The target is an HK97 gp10 family phage protein from Ilumatobacter, possibly a single domain of it.

Target sequence: MKLLFTHFVDSLPADIEANLARAVVTGLDAATELVADGRNETHTSAIDSGLRVNQGLTSLNGAEVRVSGTDRFSTLEISVPWSEPDTGTSKLWAATRFASVVADEVRLAA

Starting minibinder: GKKFEITIDKKTLNEKKVKKVLKKIKEKAKEKGIDFSGLETPIGEFLLDDDDRPSALRFEFDNGSFLSIEKIDDKIHIIFA

Predicted complex (target, then binder):
């Protein structure tokens, strides 16, 4: 099962890889308040059109942040691997906050 | 399979209407063999967030069903199929 957030952004920053990496750190910091997980050092890896979160907050490990779109608009997609039922409430809240903060950081850097 | 689809005006949305919509989604989830209980509060918060920017939330379940919630303009479009 997969949880997918889509946020529409007006434009993408010029250095998308570096800005996504920064946005992920800020997003993980914001999501920390919503889970019992400890905040660990952030490790990400490049994926097609985005980043995967390999380490930083256990509830969000395996999350992927991808960009796509045209010259006129862009889409920020955040996917989180999901296992019913034990992580439902706090994991979904953390994923929602993470996705929203990442989107806001991308918008600010554009 | 059976499809649930609704369009809601954001201007008339309140906690009472959100609870009604979530109850219907939960009923459809049960018909599809999906445990929805941990999802109600976060989805309720997503529905009630008054951010005007377009966004979407999509759940893809292992059985091939999906729940899609799109917020565009003054409308919220929900599909559970």
């Amino acid at each position: 099962m997969k949880l997918l957030f889509t946020h529409f952004v007006d434009s993408l920053p010029a250095d998308i890889e570096a800005n996504l990496a920064r946005a992920v750190v800020t997003g993980l910091d914001a999501a920390t308040e919503l889970v019992a997980d400890g905040r660990n050092e952030t490790h990400t890896s490049a994926i097609d059109s985005g980043l995967r979160v390999n380490q930083g907050l256990t509830s969000l490990n395996g999350a992927e942040v991808r960009v796509s779109g045209t010259d006129r608009f862009s889409t920020l997609e955040i996917s989180v691997p999901w296992s019913e039922p034990d992580t439902g409430t706090s994991k979904l809240w953390a994923a929602t906050r993470f996705a929203s903060v990442v989107a806001d950081e991308v918008r600010l850097a554009a | 399979g059976k499809k649930f689809e609704i369009t809601i005006d954001k201007k008339t949305l309140n906690e009472k209407k959100v609870k009604k919509v979530l109850k219907k989604i939960k009923e459809k989830a049960k018909e599809k063999g999906i445990d929805f209980s941990g999802l109600e509060t976060p989805i309720g918060e997503f529905l009630l967030d008054d951010d005007d920017r377009p966004s979407a939330l999509r759940f893809e379940f292992d059985n091939g069903s999906f729940l899609s919630i799109e917020k565009i303009d003054d409308k919220i479009h929900i599909i559970f199929a």

Every structure and binding outcome here is predicted, not measured.

Do the swaps D35L, P42K, R53L and R58Q cost the starting binder any predicted binding?

Result: Yes, predicted binding drops, and the start remains the working design. Binder Pro42, in helix 2, rests against target Leu92 and Trp93, while binder Arg53 forms a salt bridge with target Asp104. Lysine brings charge to that hydrophobic patch, and leucine cannot make the bridge. Either could matter, but the variant cannot be placed reliably.

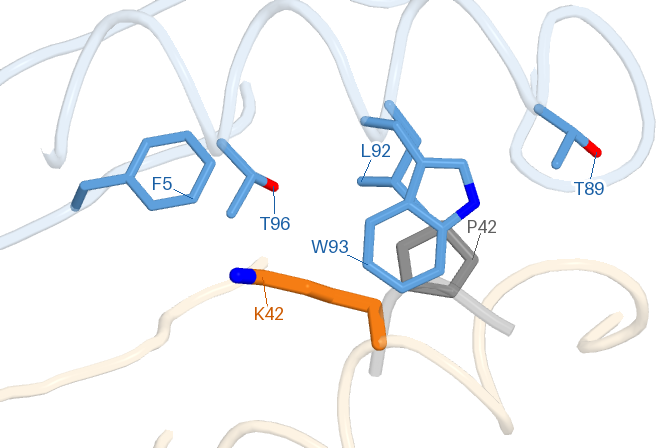
P42K near target Leu92 and Trp93, with the old side chain gray, the new one orange and target residues blue. Each close-up shows one of several predicted models, with close polar atoms joined by dashes; only those that persist from model to model count as bonds in the text.

Can you tell whether G38D, E45N, E60D and D62E damage the modelled interface?

Result: Yes, binding likely suffers, so they are dropped. Binder Gly38 hydrogen-bonds through its backbone to target Thr89, where an aspartate might crowd the contact. Shortening binder Glu60 could also strain its salt bridge with target Lys2. With no dependable model of the complex, these remain guesses.

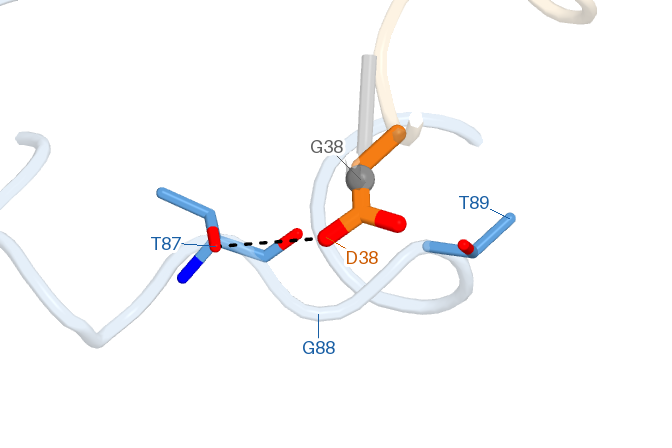
G38D beside target Thr87, Gly88 and Thr89.

Is the variant with G44A, E45H, D52S and S55Q a worse predicted binder than the working design?

Result: No, it is predicted to be better, and becomes the working design. In binder strand 2, Ser55 only grazed the target, whereas the longer Gln55 lies against target His7. Binder His45 takes over the contact with target Trp93, offering ring against ring. Binder positions 44 and 52 make no lasting contact, and the Gly38 hydrogen bond disappears. The added packing may explain the gain.

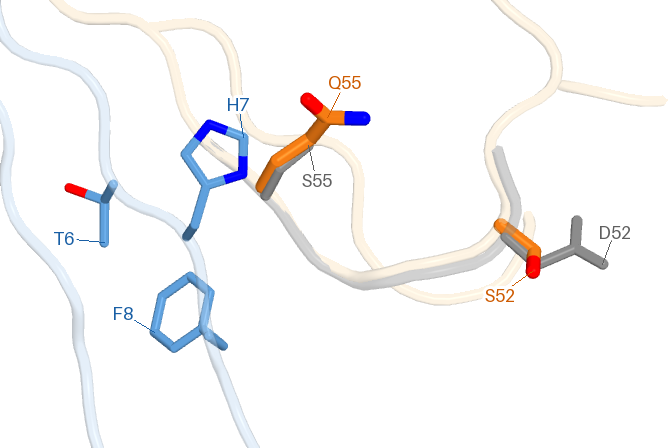
S55Q and D52S with target Thr6, His7 and Phe8.

Should P42L and L57I go into an affinity-maturation round?

Result: Yes, they seem to boost predicted binding, and both are carried forward. Binder Leu42 covers target Leu92 and Trp93 as proline did, but leucine is larger and kinder to a helix. Binder Ile57 keeps target Phe5 and lets go of Leu3, while binder Phe59 leaves target Leu92. No new partner explains the gain, so better fit or helix stability is only an inference.

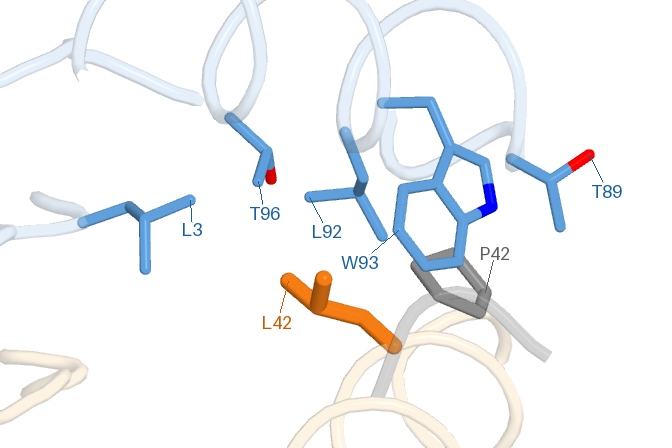
P42L among target Leu3, Thr89, Leu92, Trp93 and Thr96.

Do L39D, L42E and A56E cost us anything in predicted binding?

Result: Yes, predicted binding falls sharply, and they are discarded. Binder Asp39 and Glu42 still meet target Leu92, and Glu42 also meets Trp93, but carboxylates now sit where leucines were. Shielding those charges from water is probably costly. Binder Glu56 preserves the backbone hydrogen bond to target Thr6.

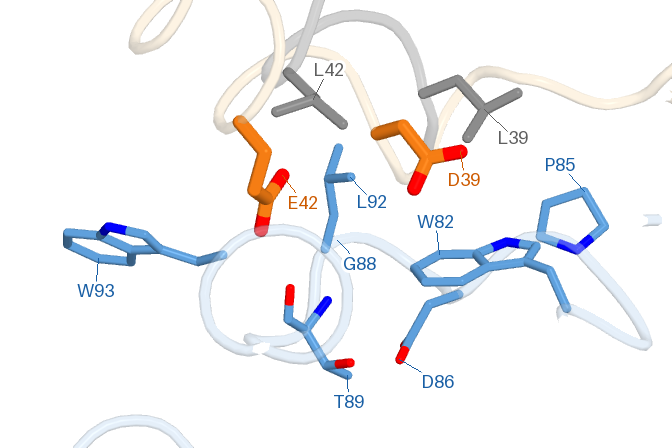
L42E and L39D near target Trp82, Leu92 and Trp93.

Would you expect T41Q, F59Y and D62L to damage the interface?

Result: Yes, binding likely suffers, and the working design stands. Binder Leu62 touches target Met1 and Glu84 but gives up the aspartate's hydrogen bond to the Met1 backbone. Binder Tyr59 stays on target Leu3, adding a hydroxyl to a nonpolar contact, and Gln41 remains peripheral. Farther along, binder Gln55 loses a backbone hydrogen bond to target Thr6, suggesting looser strand pairing.

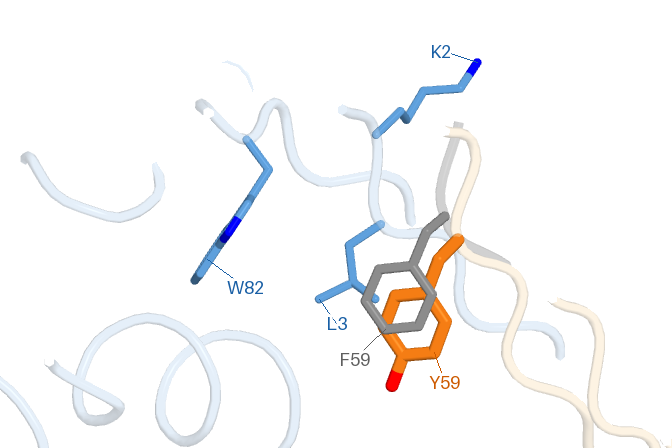
F59Y beside target Lys2, Leu3 and Trp82.

Is the F59Y and F61W variant predicted to bind worse than the working design?

Result: Yes, it comes out worse and is set aside. The larger binder rings keep their target partners, Tyr59 on Leu3 and Trp61 on Met1. Binder Pro54 gains a backbone hydrogen bond to target Phe8, while Gln55 loses its bond to target Thr6. The extra bulk may shift the strand, though the contacts give no clear cause.

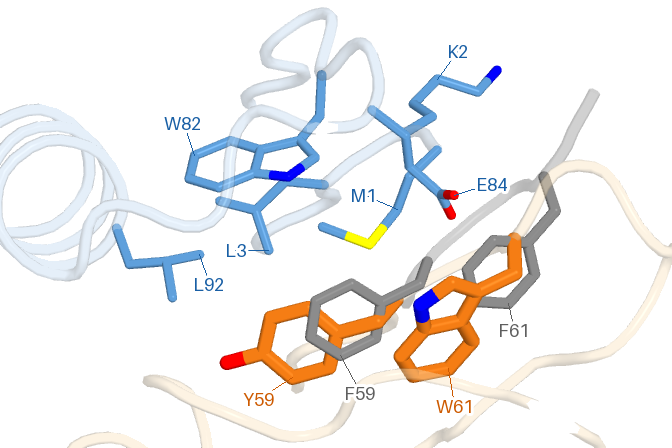
F59Y and F61W near target Met1, Leu3 and Trp82.

Do I6L, L39I and H45D belong in an affinity-maturation round?

Result: They are optional, since predicted binding is about the same, and they are not adopted. Binder position 6 has no regular target contact. Binder Ile39 keeps target Leu92 while losing Thr87, and Asp45 still lies on target Trp93. A ring at binder position 45 therefore looks dispensable.

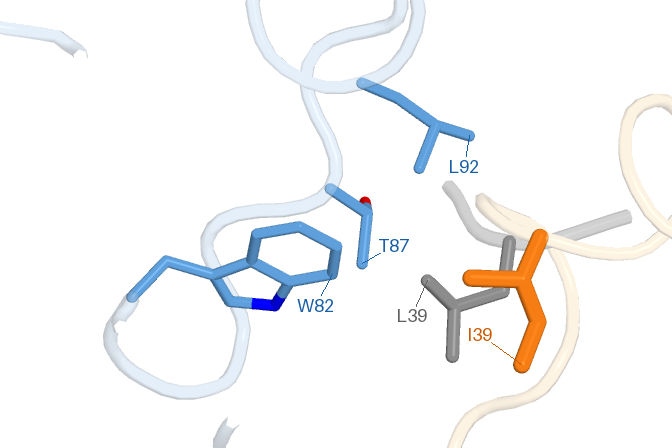
L39I with target Trp82, Thr87 and Leu92.

Is there a predicted binding cost to L42S, R58I and F61Q?

Result: Yes, a large predicted loss, so none is kept. The prediction finds no convincing placement. Binder Leu42 had covered target Leu92 and Trp93, Arg58 lay on target Leu4, and Phe61 on target Met1. Small, polar serine and polar glutamine plausibly remove hydrophobic support from both the helix and the strand.

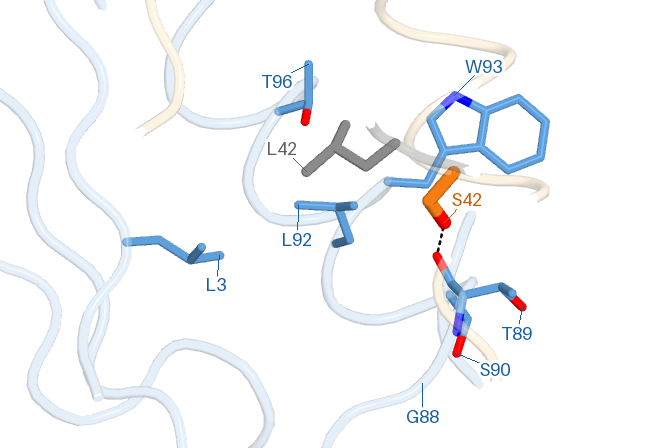
L42S near target Leu3, Leu92 and Trp93.

Can you say whether L39Q and F80Q harm the modelled interface?

Result: Yes, binding likely suffers badly, and the pair is rejected. Binder Leu39 had touched target Thr87 and Leu92. Binder Phe80, in strand 4, has no steady target contact, but may support the binder's own fold. The variant's position on the target is uncertain, and the two effects cannot be separated.

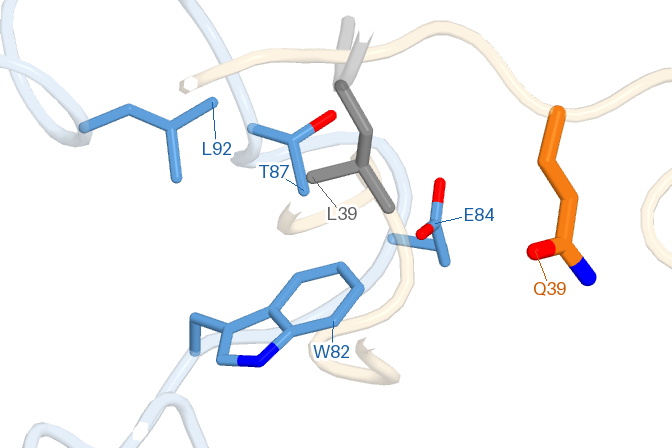
L39Q, with the variant overlaid on the earlier design's pose, near target Trp82, Thr87 and Leu92.

Is the variant with D35K, F59M, F61L and D62W worse in predicted binding?

Result: Yes, it is predicted to be worse, and nothing is carried forward. Binder Met59 and Leu61 still touch target Leu3 and Met1, and Lys35 only brushes target Glu84. Binder Trp62 leans on target Met1 and Glu84 but forfeits the hydrogen bond to Met1, and Gln55 again loses its bond to target Thr6. Added packing apparently does not repay these losses.

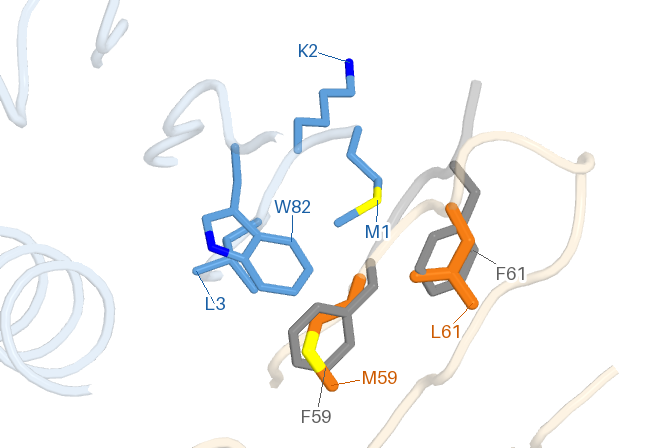
F59M and F61L beside target Met1, Lys2, Leu3 and Trp82.

Should L39V, R53K, R58Q and F59W advance to affinity maturation?

Result: No, they seem to undermine predicted binding, and are left out. Binder Lys53 keeps the salt bridge to target Asp104 and avoids arginine's close approach to the like-charged target Arg107. Binder Gln58 and Trp59 hold their contacts with target Leu4 and Leu3, while Val39 loses target Thr87. These modest changes do not clearly explain the decline.

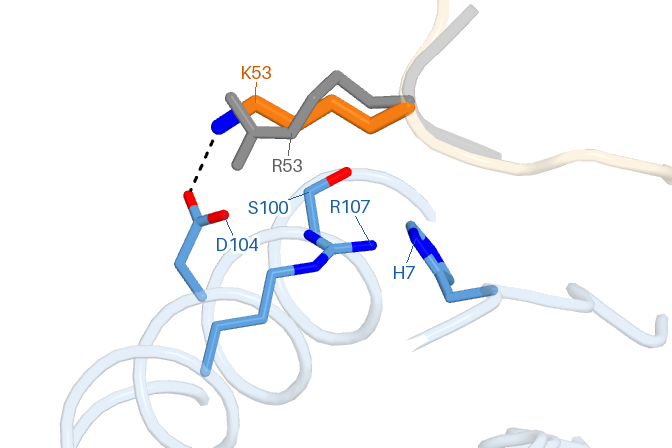
R53K near target Asp104 and Arg107.

Do G38V, L39Q and F61M cost us any predicted binding?

Result: No, predicted binding improves, and this becomes the working design. Binder Val38 supplies a side chain to press on target Thr89, while Gln39 makes only glancing contacts. Flexible binder Met61 stays on target Met1, now joined by binder Phe36, and Leu42 extends to target Leu3 and Phe5. The helix seems to settle more snugly, though no single swap can claim the credit. Since L39Q is tolerated here, F80Q becomes the likelier cause of the earlier loss.

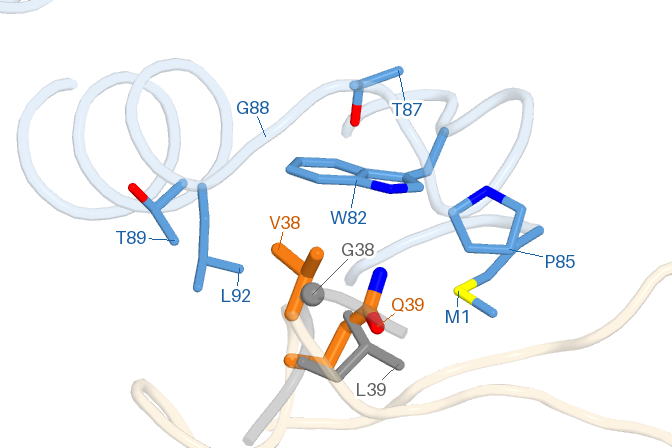
G38V and L39Q near target Met1, Trp82, Thr89 and Leu92.

Would you expect T41D and M61F to damage the interface?

Result: Yes, binding likely suffers, and both are dropped. Binder Asp41 only skims target Trp93, and Phe61 still meets target Met1. However, binder Phe36, Val38 and Leu42 lose target Met1, Thr89 and Leu3, respectively. The rigid ring or the new charge may unseat the helix.

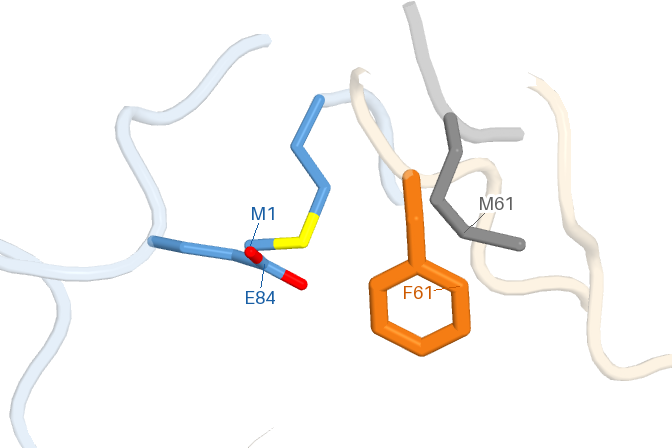
M61F beside target Met1 and Glu84.

Is the variant with Q39Y, T41F, I57W and F59Y a worse predicted binder?

Result: Yes, it is predicted to be far worse, and is discarded. Binder Tyr39 hydrogen-bonds to target Trp82, Tyr59 also reaches Trp82, and Trp57 spans target Leu3 and Phe5, while Phe41 adds little. Yet binder Phe36 and Val38 lose their contacts, and Leu42 leaves target Leu3. So many large rings probably overfill the interface, despite their new contacts.

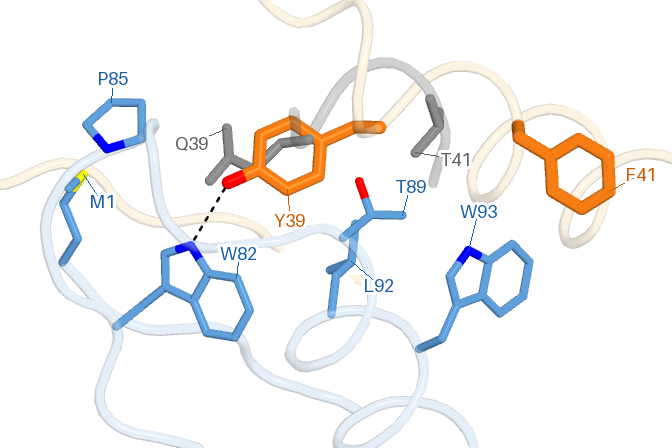
Q39Y and T41F near target Trp82, Leu92 and Trp93.

Should F4I and M61F go into an affinity-maturation round?

Result: No, they appear to weaken predicted binding, so Met61 stays. Binder position 4, in strand 1, has no consistent target contact. With Phe61 on target Met1, binder Phe36 again loses Met1 and Val38 loses target Thr89. The repetition points toward M61F, although F4I could disturb the fold.

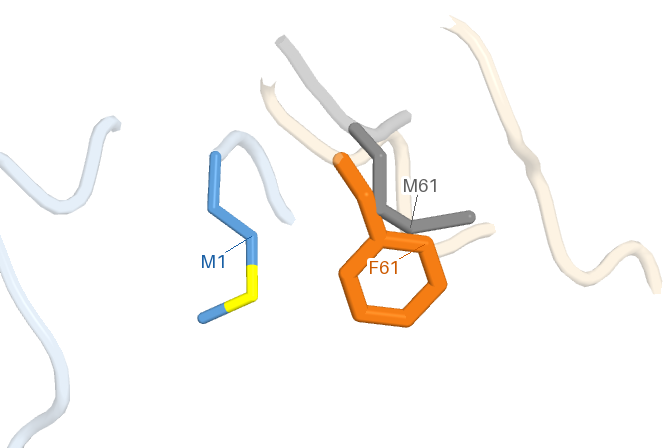
M61F against target Met1.

Do T12S, R58E and M61F carry a cost in predicted binding?

Result: Yes, predicted binding declines, and the working design is unchanged. Binder position 12 makes no regular contact. Binder Glu58 keeps the backbone hydrogen bond to target Leu4 but loses the packing that arginine's long side chain provided. Binder Phe36 once more leaves target Met1, suggesting that methionine at 61 makes room for it better than phenylalanine does.

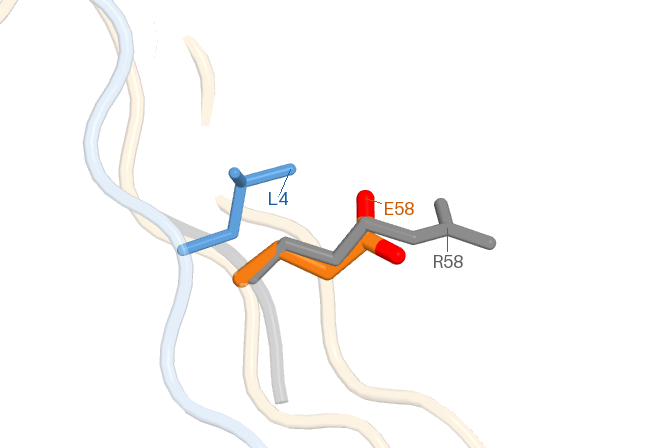
R58E beside target Leu4.

Can you tell whether I8V and T41D damage the modelled interface?

Result: Yes, binding likely suffers, and neither is kept. Binder position 8 has no lasting target contact, and Asp41 gives up threonine's light touches on target Thr89 and Leu92. Binder Leu42 shifts from target Leu3 and Phe5 toward Thr96. Both variants with Asp41 lose the Leu3 contact, hinting that this charge displaces the helix.

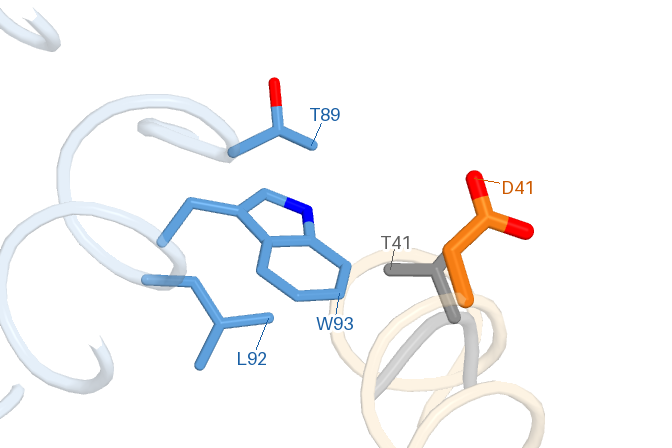
T41D near target Thr89, Leu92 and Trp93.

The best design overall carries G38V, L39Q, P42L, G44A, E45H, D52S, S55Q, L57I and F61M. It is predicted to bind far better than the start, with a confidently modelled interface.

Final sequence: GKKFEITIDKKTLNEKKVKKVLKKIKEKAKEKGIDFSVQETLIAHFLLDDDSRPQAIRFEMDNGSFLSIEKIDDKIHIIFA

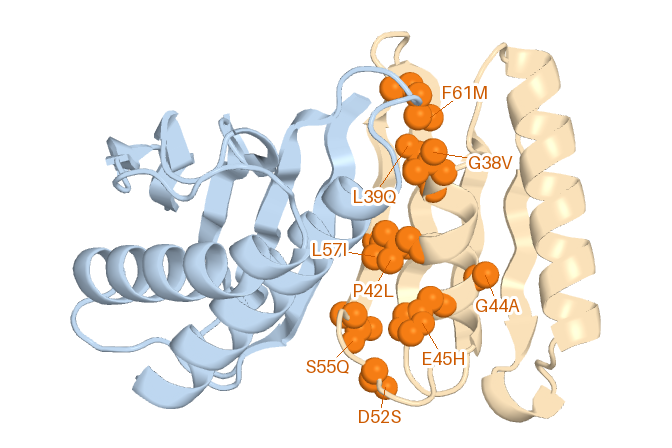
The final complex, with the target pale blue, the binder pale orange and side chains that differ from the start as orange spheres.

The predictions favor a binder strand paired with the target's first strand, with backbone hydrogen bonds from binder residues 55, 56, 58 and 60 to target Thr6, Leu4 and Lys2. Along it, they favor hydrophobic side chains that fit without crowding: binder Ile57 on target Phe5, Phe59 on Leu3, and Met61 on Met1 alongside binder Phe36. Binder Arg58 offers a long side chain to target Leu4, Asp62 hydrogen-bonds to the target Met1 backbone, and a positive charge at binder 53 meets target Asp104.

On the binder helix, the predictions favor leucine at 42, covering target Leu3, Phe5, Leu92 and Trp93, and valine at 38 against target Thr89. Binder positions 39 and 45 accept more variety, depending on their neighbors. The predictions disfavor charged or small polar residues at binder 42, aspartate at 41, larger rings along the strand, and replacing Phe59 or Asp62, although each of these was tested only alongside other swaps.